Scientist: The target is a glycerophosphodiester phosphodiesterase family protein from Cellulomonas, possibly a single domain of it.

Its sequence is: MHARPRDGRGRSPVGRASRARHRPLAPRYADGVGLCKDRVLPRTPDGRLAPPTSVVRDAHREHLTVHAWTFRRENTFLPTDLRRGDDPAGTGDLAAELRAFVGAGGDGLFTDNPDVAVAALGARP

The starting 64-residue minibinder is: QIKISGKSEPPPGKIEVELVKMLDGSYLVVIQLPDGHFIIPKIIKNPEEAEKVFEEAKEFLKKL

A model of the two together, with the target as the first chain:
């Protein structure tokens, strides 16, 4: 697992350069954006995985890829309906969360568990 | 094709540029915002081009 020094972090489009005669050009000049995974896959009030937001569809309309962070296998990081057992540090169903993200149209992701992601998502020729 | 990278660090509280290598060998030049969201100005396959774009982005931010 090698994510150094290239760890993913999320951010809105930059608007700072707009003080000139061009506003706001960053999204039109960018290939993509990175968002917290909850912006794509929100949670219900009791912590379950909710249906995806429109954020991927909206980004794709603007020709932007969506990359989300951070997918992690431990129960404490997962929606409550994807947890396994009672141990917050125990391994839950990260594969299901990853498949939901791809099903929502996600283009890339940052994970502590790339082996899980490859097994769940990347095996298809 | 879904792009996969390893764990991210906590948000830095300032604007930063990162060079991220994805498992498929592509590179993201990433402008990270203080709140943790980021913009990907360019997705690049060539490692020498990726390094050049990364250095250019860093120089650009010094002028902000």
């Amino acid at each position: 697992m090698h994510a150094r020094p290239r760890d993913g972090r999320g951010r809105s489009p930059v608007g700072r350069a707009s003080r000139a005669r061009h506003r706001p050009l960053a999204p039109r000049y960018a290939d993509g954006v990175g968002l917290c995974k909850d912006r794509v896959l929100p949670r219900t009030p009791d912590g379950r995985l909710a249906p995806p937001t429109s954020v991927v569809r909206d980004a794709h309309r603007e020709h932007l890829t969506v990359h989300a962070w951070t997918f992690r296998r431990e129960n404490t990081f997962l929606p409550t309906d994807l947890r396994r057992g009672d141990d917050p540090a125990g391994t839950g169903d990260l594969a299901a969360e990853l498949r939901a993200f791809v099903g929502a149209g996600g283009d890339g992701l940052f994970t502590d568990n790339p082996d899980v992601a490859v097994a769940a998502l990347g095996a298809r020729p | 094709q879904i792009k996969i990278s390893g764990k991210s660090e906590p948000p830095p509280g300032k604007i930063e540029v990162e060079l991220v290598k994805m498992l498929d060998g592509s590179y993201l030049v990433v402008i990270q915002l203080p709140d943790g969201h980021f913009i990907i100005p360019k997705i690049i396959k060539n490692p020498e081009e990726a390094e050049k774009v990364f250095e250019e982005a860093k120089e650009f931010l010094k002028k902000l």

Where does it sit?

Colleague: Along two target strands. Binder strand 1 pairs with the target's backbone from Asp107 to Thr111, and strand 4 from Asp31 to Gly34, while side chains cover target His67, Trp69 and Phe110. Every structure and binding verdict here comes from prediction, not measurement.

Scientist: What happens with Ile4 to Phe, Leu28 to His and Pro41 to Asn in the binder?

Colleague: They are expected to reduce affinity sharply. Ile4 originally touches target Leu109, Pro114 and Ala117, Leu28 meets target His67, and Pro41's backbone bonds to target Asp31. This candidate cannot be placed reliably, so crowding by Phe4 is only a guess.

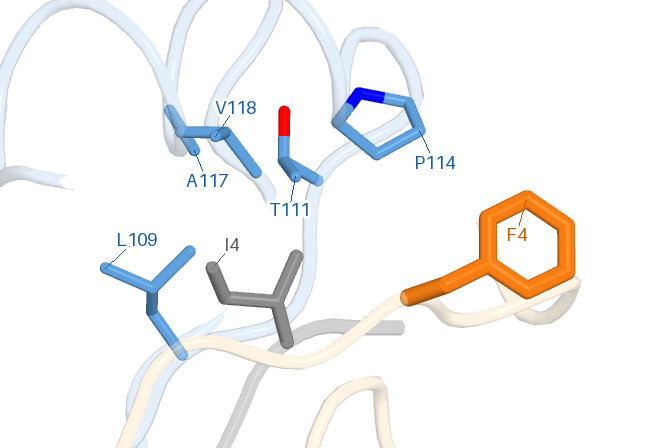
Ile4 to Phe near target Leu109, Pro114 and Ala117, with the old side chain gray, the new orange and target residues blue. Here and below, any dashes link polar atoms that lie close in one sampled model; the text counts only contacts that most of the models share.

Scientist: And Glu18 to Gln, Asp35 to Tyr and Phe38 to Leu?

Colleague: Predicted affinity stays about level, so the starting design remains the template. Binder positions 18 and 35 make no lasting contact. Leu38 retains phenylalanine's contacts with target Gly34, Trp69 and Phe110 despite a shifted pose, suggesting another hydrophobic residue can serve.

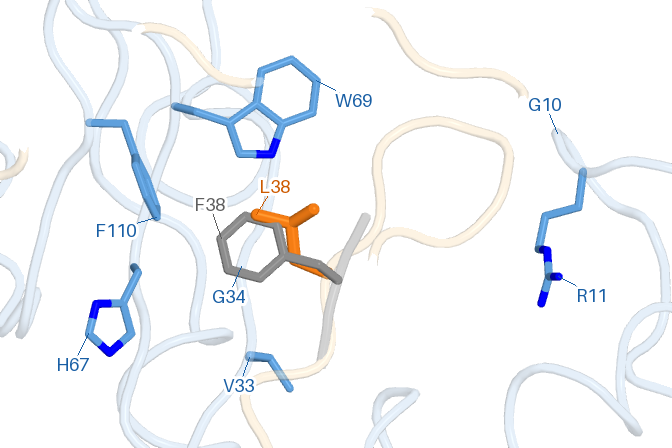
Phe38 to Leu beside target Gly34, Trp69 and Phe110.

Scientist: What about Leu33 to Asn?

Colleague: That is expected to hurt badly. No dependable pose emerges, although Leu33, in strand 3, has no target contact to lose. Perhaps a polar residue there unsettles the binder's fold.

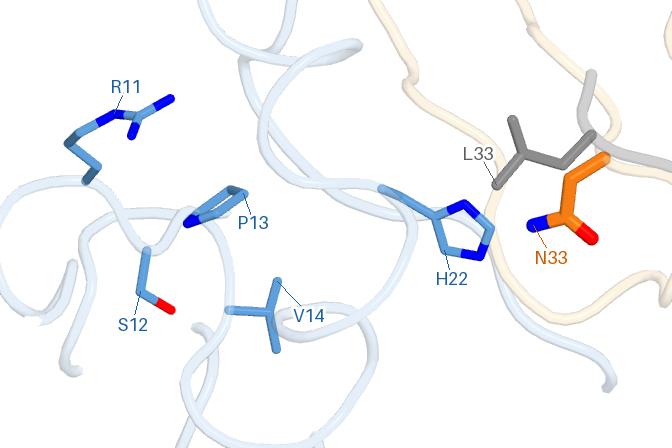
Leu33 to Asn, with target Arg11, Pro13 and Val14.

Scientist: Ile31 to Trp, His37 to Glu and Ile40 to Asn?

Colleague: The modelled interaction gets much weaker, with no convincing placement. In the template, Ile40 rests against target Gly32, Val33 and His67, His37 hydrogen-bonds to target Arg39, and Ile31 lies outside the interface. Lost hydrophobic packing may matter, but the changes cannot be separated.

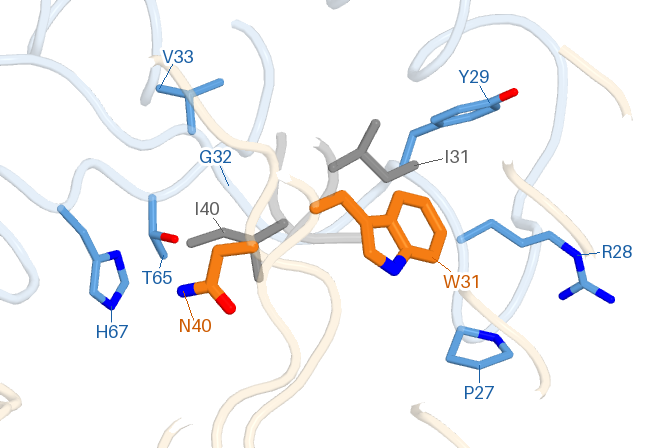
Ile40 to Asn and Ile31 to Trp, with target Gly32, Val33 and His67.

Scientist: How about Glu9 to Tyr, His37 to Thr and Pro41 to Leu?

Colleague: These are expected to enhance affinity greatly, and the candidate becomes the template. Loop position 9, previously unengaged, now reaches target Trp69 and Phe110, whose rings plausibly suit tyrosine better than charged glutamate. Thr37 still meets target Leu35 but loses the Arg39 bond, and Leu41 only grazes the target. No single change can take the credit.

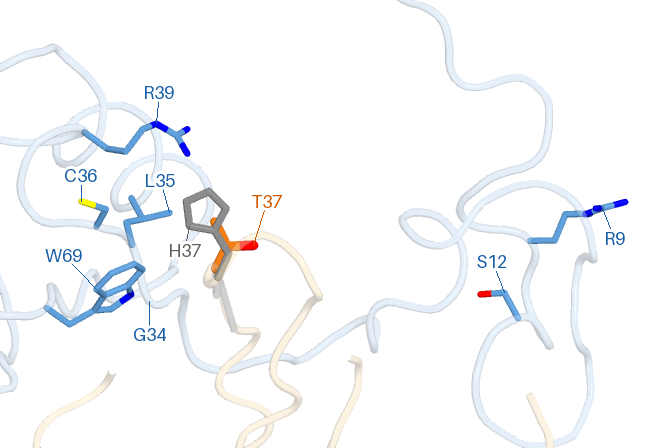
His37 to Thr near target Leu35 and Arg39.

Scientist: Lys3 to Tyr, Ser5 to Ala and Ser8 to Pro?

Colleague: Together they are expected to hurt. The binder shifts, positions 3 and 5 lose their backbone pairing with target Asp107, Leu109 and Thr111, and position 8 loses its hydrogen bond to target Asp112. Proline cannot donate that bond and may distort the loop.

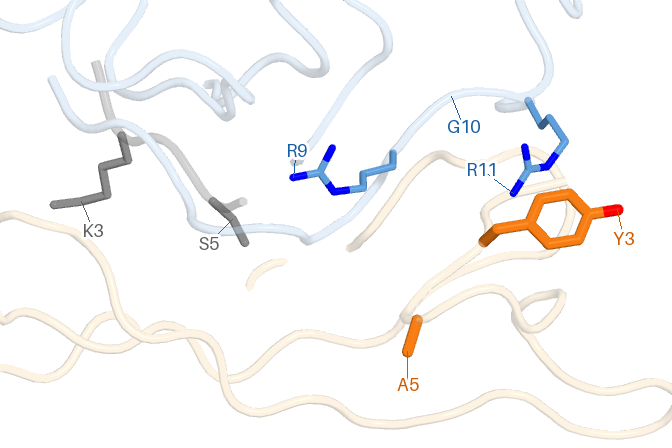
Lys3 to Tyr and Ser5 to Ala, with the old binder overlaid on the new pose and target Arg9, Gly10 and Arg11 drawn.

Scientist: What do Ile4 to Val, Tyr9 to Asn and Leu41 to Met do?

Colleague: The modelled interaction is essentially unchanged, and the template stays. Val4 still touches target Leu109 and Ala117. Asn9 keeps target Trp69 but loses Phe110, while Met41 gains target Pro27 and a backbone bond to Asp31, possibly compensating.

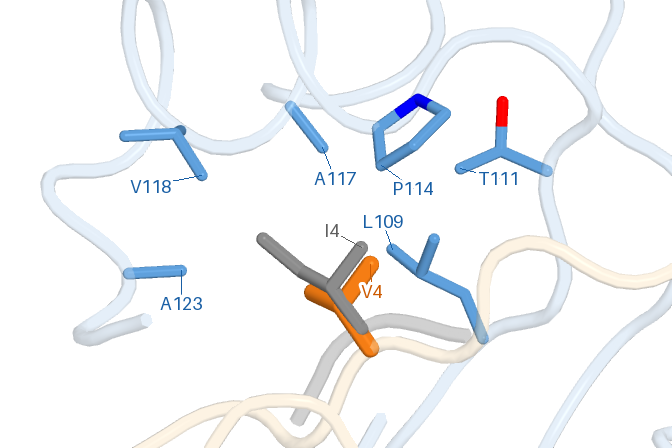
Ile4 to Val beside target Leu109 and Ala117.

Scientist: Lys3 to Tyr and Ser5 to Ala, this time with Val20 to Ile?

Colleague: The modelled interaction gets stronger, and all three enter the template. Tyr3 and Ala5 preserve the strand pairing and the packing against target His67 and Phe110. Ile20 also stays against Phe110, perhaps fitting more snugly, and the binder loop gains backbone bonds to target Thr111 and Asp112. So either Pro8 causes the earlier setback, or Ile20 offsets a cost of the shared changes.

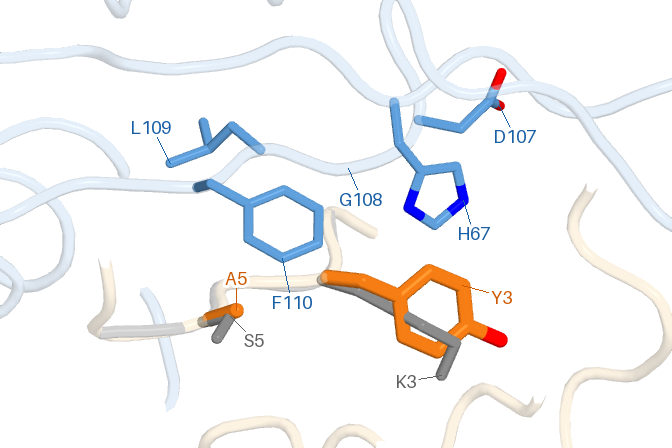
Lys3 to Tyr and Ser5 to Ala along target His67, Leu109 and Phe110.

Scientist: And Tyr3 to Phe, Ser8 to Asn and Leu28 to Val?

Colleague: They are expected to reduce affinity substantially. Positions 3 and 28 both let go of target His67, and position 8 trades target Asp112 for Thr70. Valine may be too short, though its effect is not isolated.

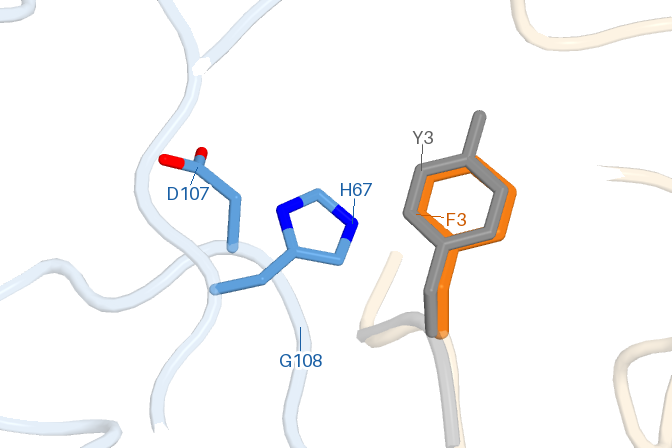
Tyr3 to Phe near target His67 and Asp107.

Scientist: Gly6 to Ala alone?

Colleague: It is expected to make little difference and is not kept. Glycine only skims target Pro114; the added methyl rests against it without evident benefit.

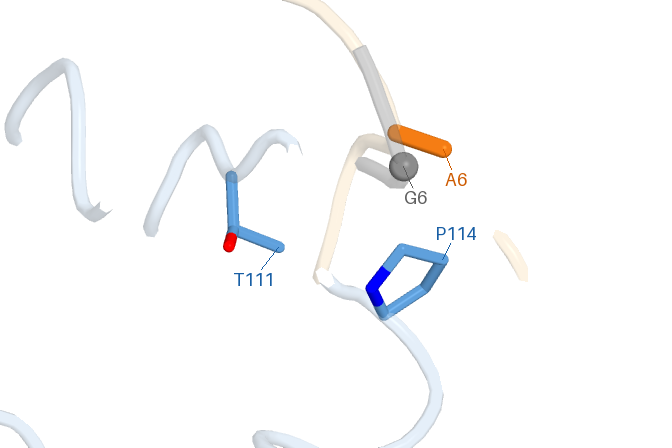
Gly6 to Ala beside target Thr111 and Pro114.

Scientist: What of Ala5 to Asn, Gly6 to Asn and Ile43 to Glu?

Colleague: The modelled interaction gets far weaker. Asn5 still touches target Phe110 but loses the backbone bonds to Leu109 and Thr111, and Asn6 finds no partner. Glu43 keeps its backbone bond to target Asp31 but loses the packing, possibly because like charges repel.

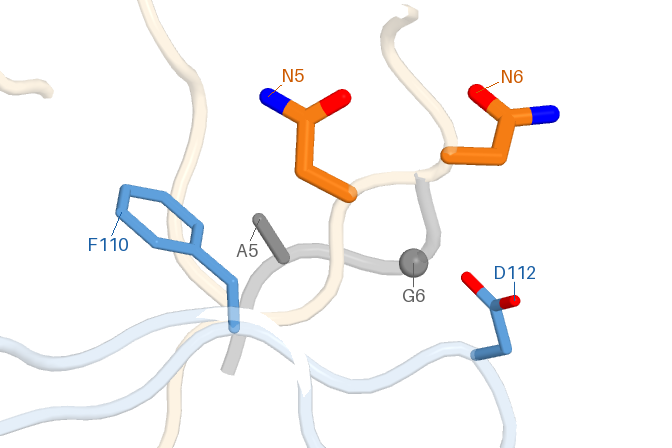
Ala5 to Asn and Gly6 to Asn near target Phe110 and Asp112, with the old binder overlaid on the new pose.

Scientist: Tyr9 to Met?

Colleague: That is expected to help, and it joins the template. By this stage Tyr9 touches target Trp69 and bonds through its backbone to Thr70, but no longer reaches Phe110. Met9 contacts both rings, suggesting its flexible hydrophobic chain fits them better.

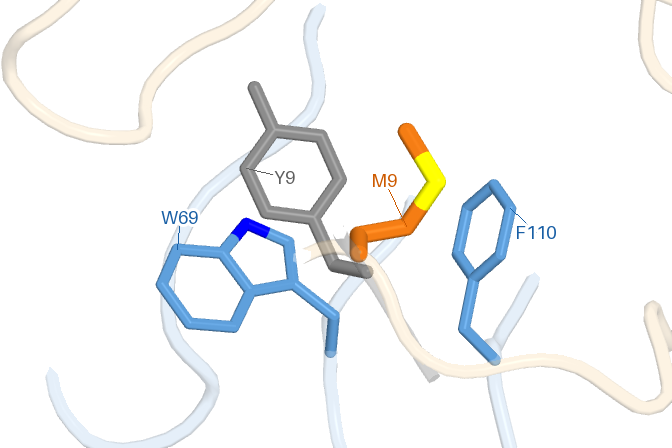
Tyr9 to Met beside target Trp69 and Phe110, with the old binder overlaid on the new pose.

Scientist: Ala5 to Glu, Gly6 to Leu and Met9 to Trp?

Colleague: This candidate is expected to reduce affinity. All three positions disengage, costing position 5 its strand pairing and position 9 its aromatic partners. The larger residues may not fit together.

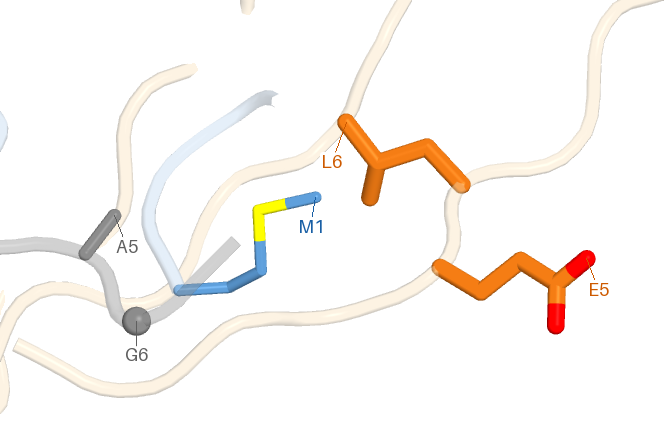
Ala5 to Glu and Gly6 to Leu, with target Met1 and the old binder overlaid on the new pose.

Scientist: How does Phe38 to Arg fare?

Colleague: It is expected to hurt. Arginine keeps target Gly34 and Trp69 but loses Phe110, and binder Gly36 loses its bond to Trp69. Since leucine retains all three partners, this patch seems to prefer nonpolar side chains.

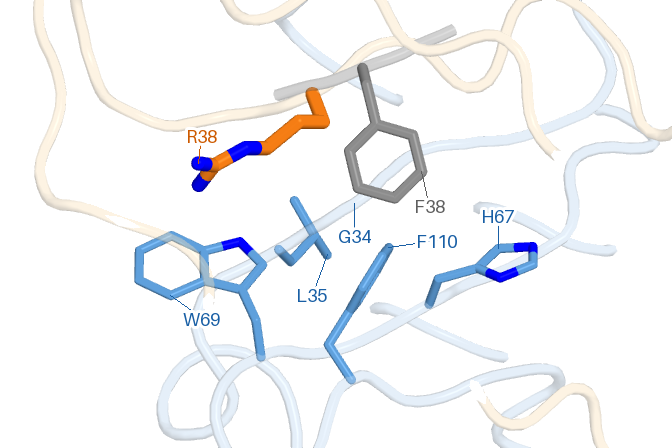
Phe38 to Arg near target Gly34, Trp69 and Phe110.

Scientist: Ile2 to Val, Ala5 to Ile and Met9 to Ser?

Colleague: The modelled interaction gets weaker. Ile5 and Ser9 keep their partners, but Val2 loses target Phe101, Asp107, Gly108 and Leu121, retaining Val102 and Leu109. Valine may underfill that pocket, though the other changes could contribute.

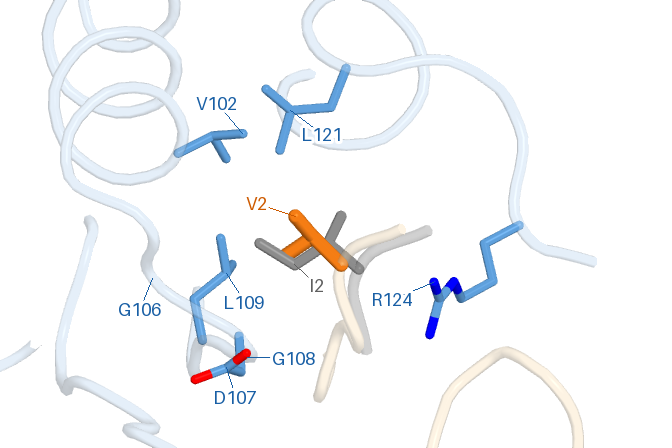
Ile2 to Val among target Val102, Leu109 and Leu121.

Scientist: And Ala5 to Pro?

Colleague: Proline is expected to reduce affinity. Alanine's backbone bonds to target Leu109 and Thr111 disappear, along with its Phe110 contact. Lacking an amide hydrogen, proline probably interrupts the pairing.

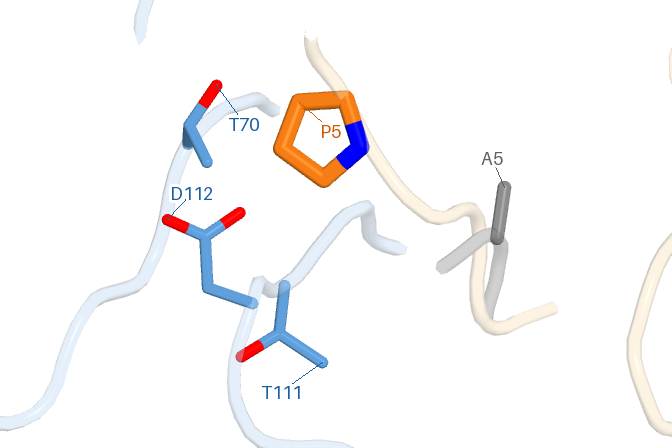
Ala5 to Pro near target Thr111 and Asp112, with the old binder overlaid on the new pose.

Scientist: Gln1 to Tyr, Ile4 to Gly and Gly6 to His?

Colleague: They are expected to hurt. The binder shifts, Tyr1 takes up target Gly108, Leu109 and Leu121, and binder Ile2 loses part of its pocket. Gly4 exchanges hydrophobic packing for a backbone bond to target Thr111, while His6 merely brushes target Asp112. The strand may have slipped out of register.

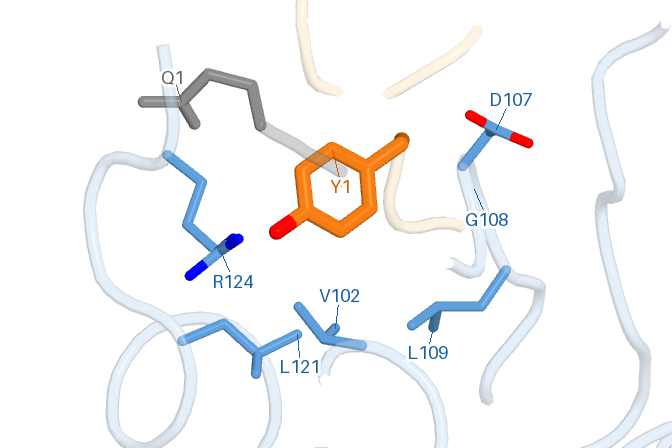
Gln1 to Tyr near target Gly108, Leu109 and Leu121, with the old binder overlaid on the new pose.

Scientist: Which design comes out best?

Colleague: The template carrying Tyr3, Ala5, Met9, Ile20, Thr37 and Leu41, whose modelled interaction is far stronger than the starting design's.

Its sequence is: QIYIAGKSMPPPGKIEVELIKMLDGSYLVVIQLPDGTFIILKIIKNPEEAEKVFEEAKEFLKKL

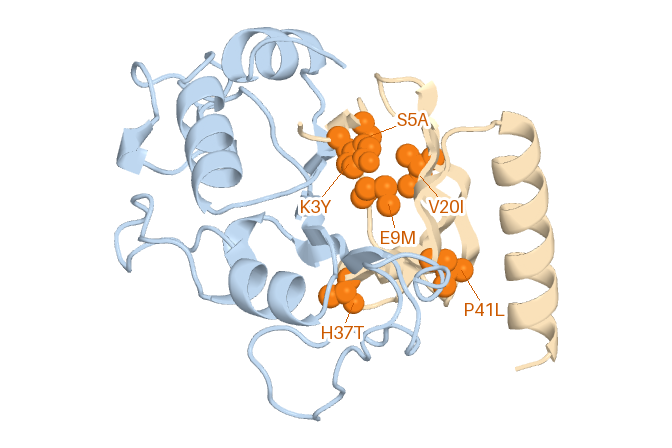
The final complex, with the target pale blue, the binder pale orange and side chains differing from the start as orange spheres.

Scientist: So what does this target want from a binder?

Colleague: The predictions favor backbone pairing through binder positions 3, 5, 38 and 40, supported by hydrophobic packing. Ile2 fills the pocket around target Val102 and Leu121, and isoleucine or valine at 4 covers target Leu109. Tyr3, Leu28 and Ile40 surround target His67. Flexible methionine at 9 and a nonpolar residue at 38 suit target Trp69 and Phe110, with Ile20 alongside, while Ser8 bonds to target Asp112.

They disfavor proline at binder position 5, arginine at 38 and asparagine at 33, even though 33 makes no direct contact. Less certainly, because those changes come in groups, they disfavor larger polar residues at 5, shorter side chains at 2 and 28, and replacing Ser8.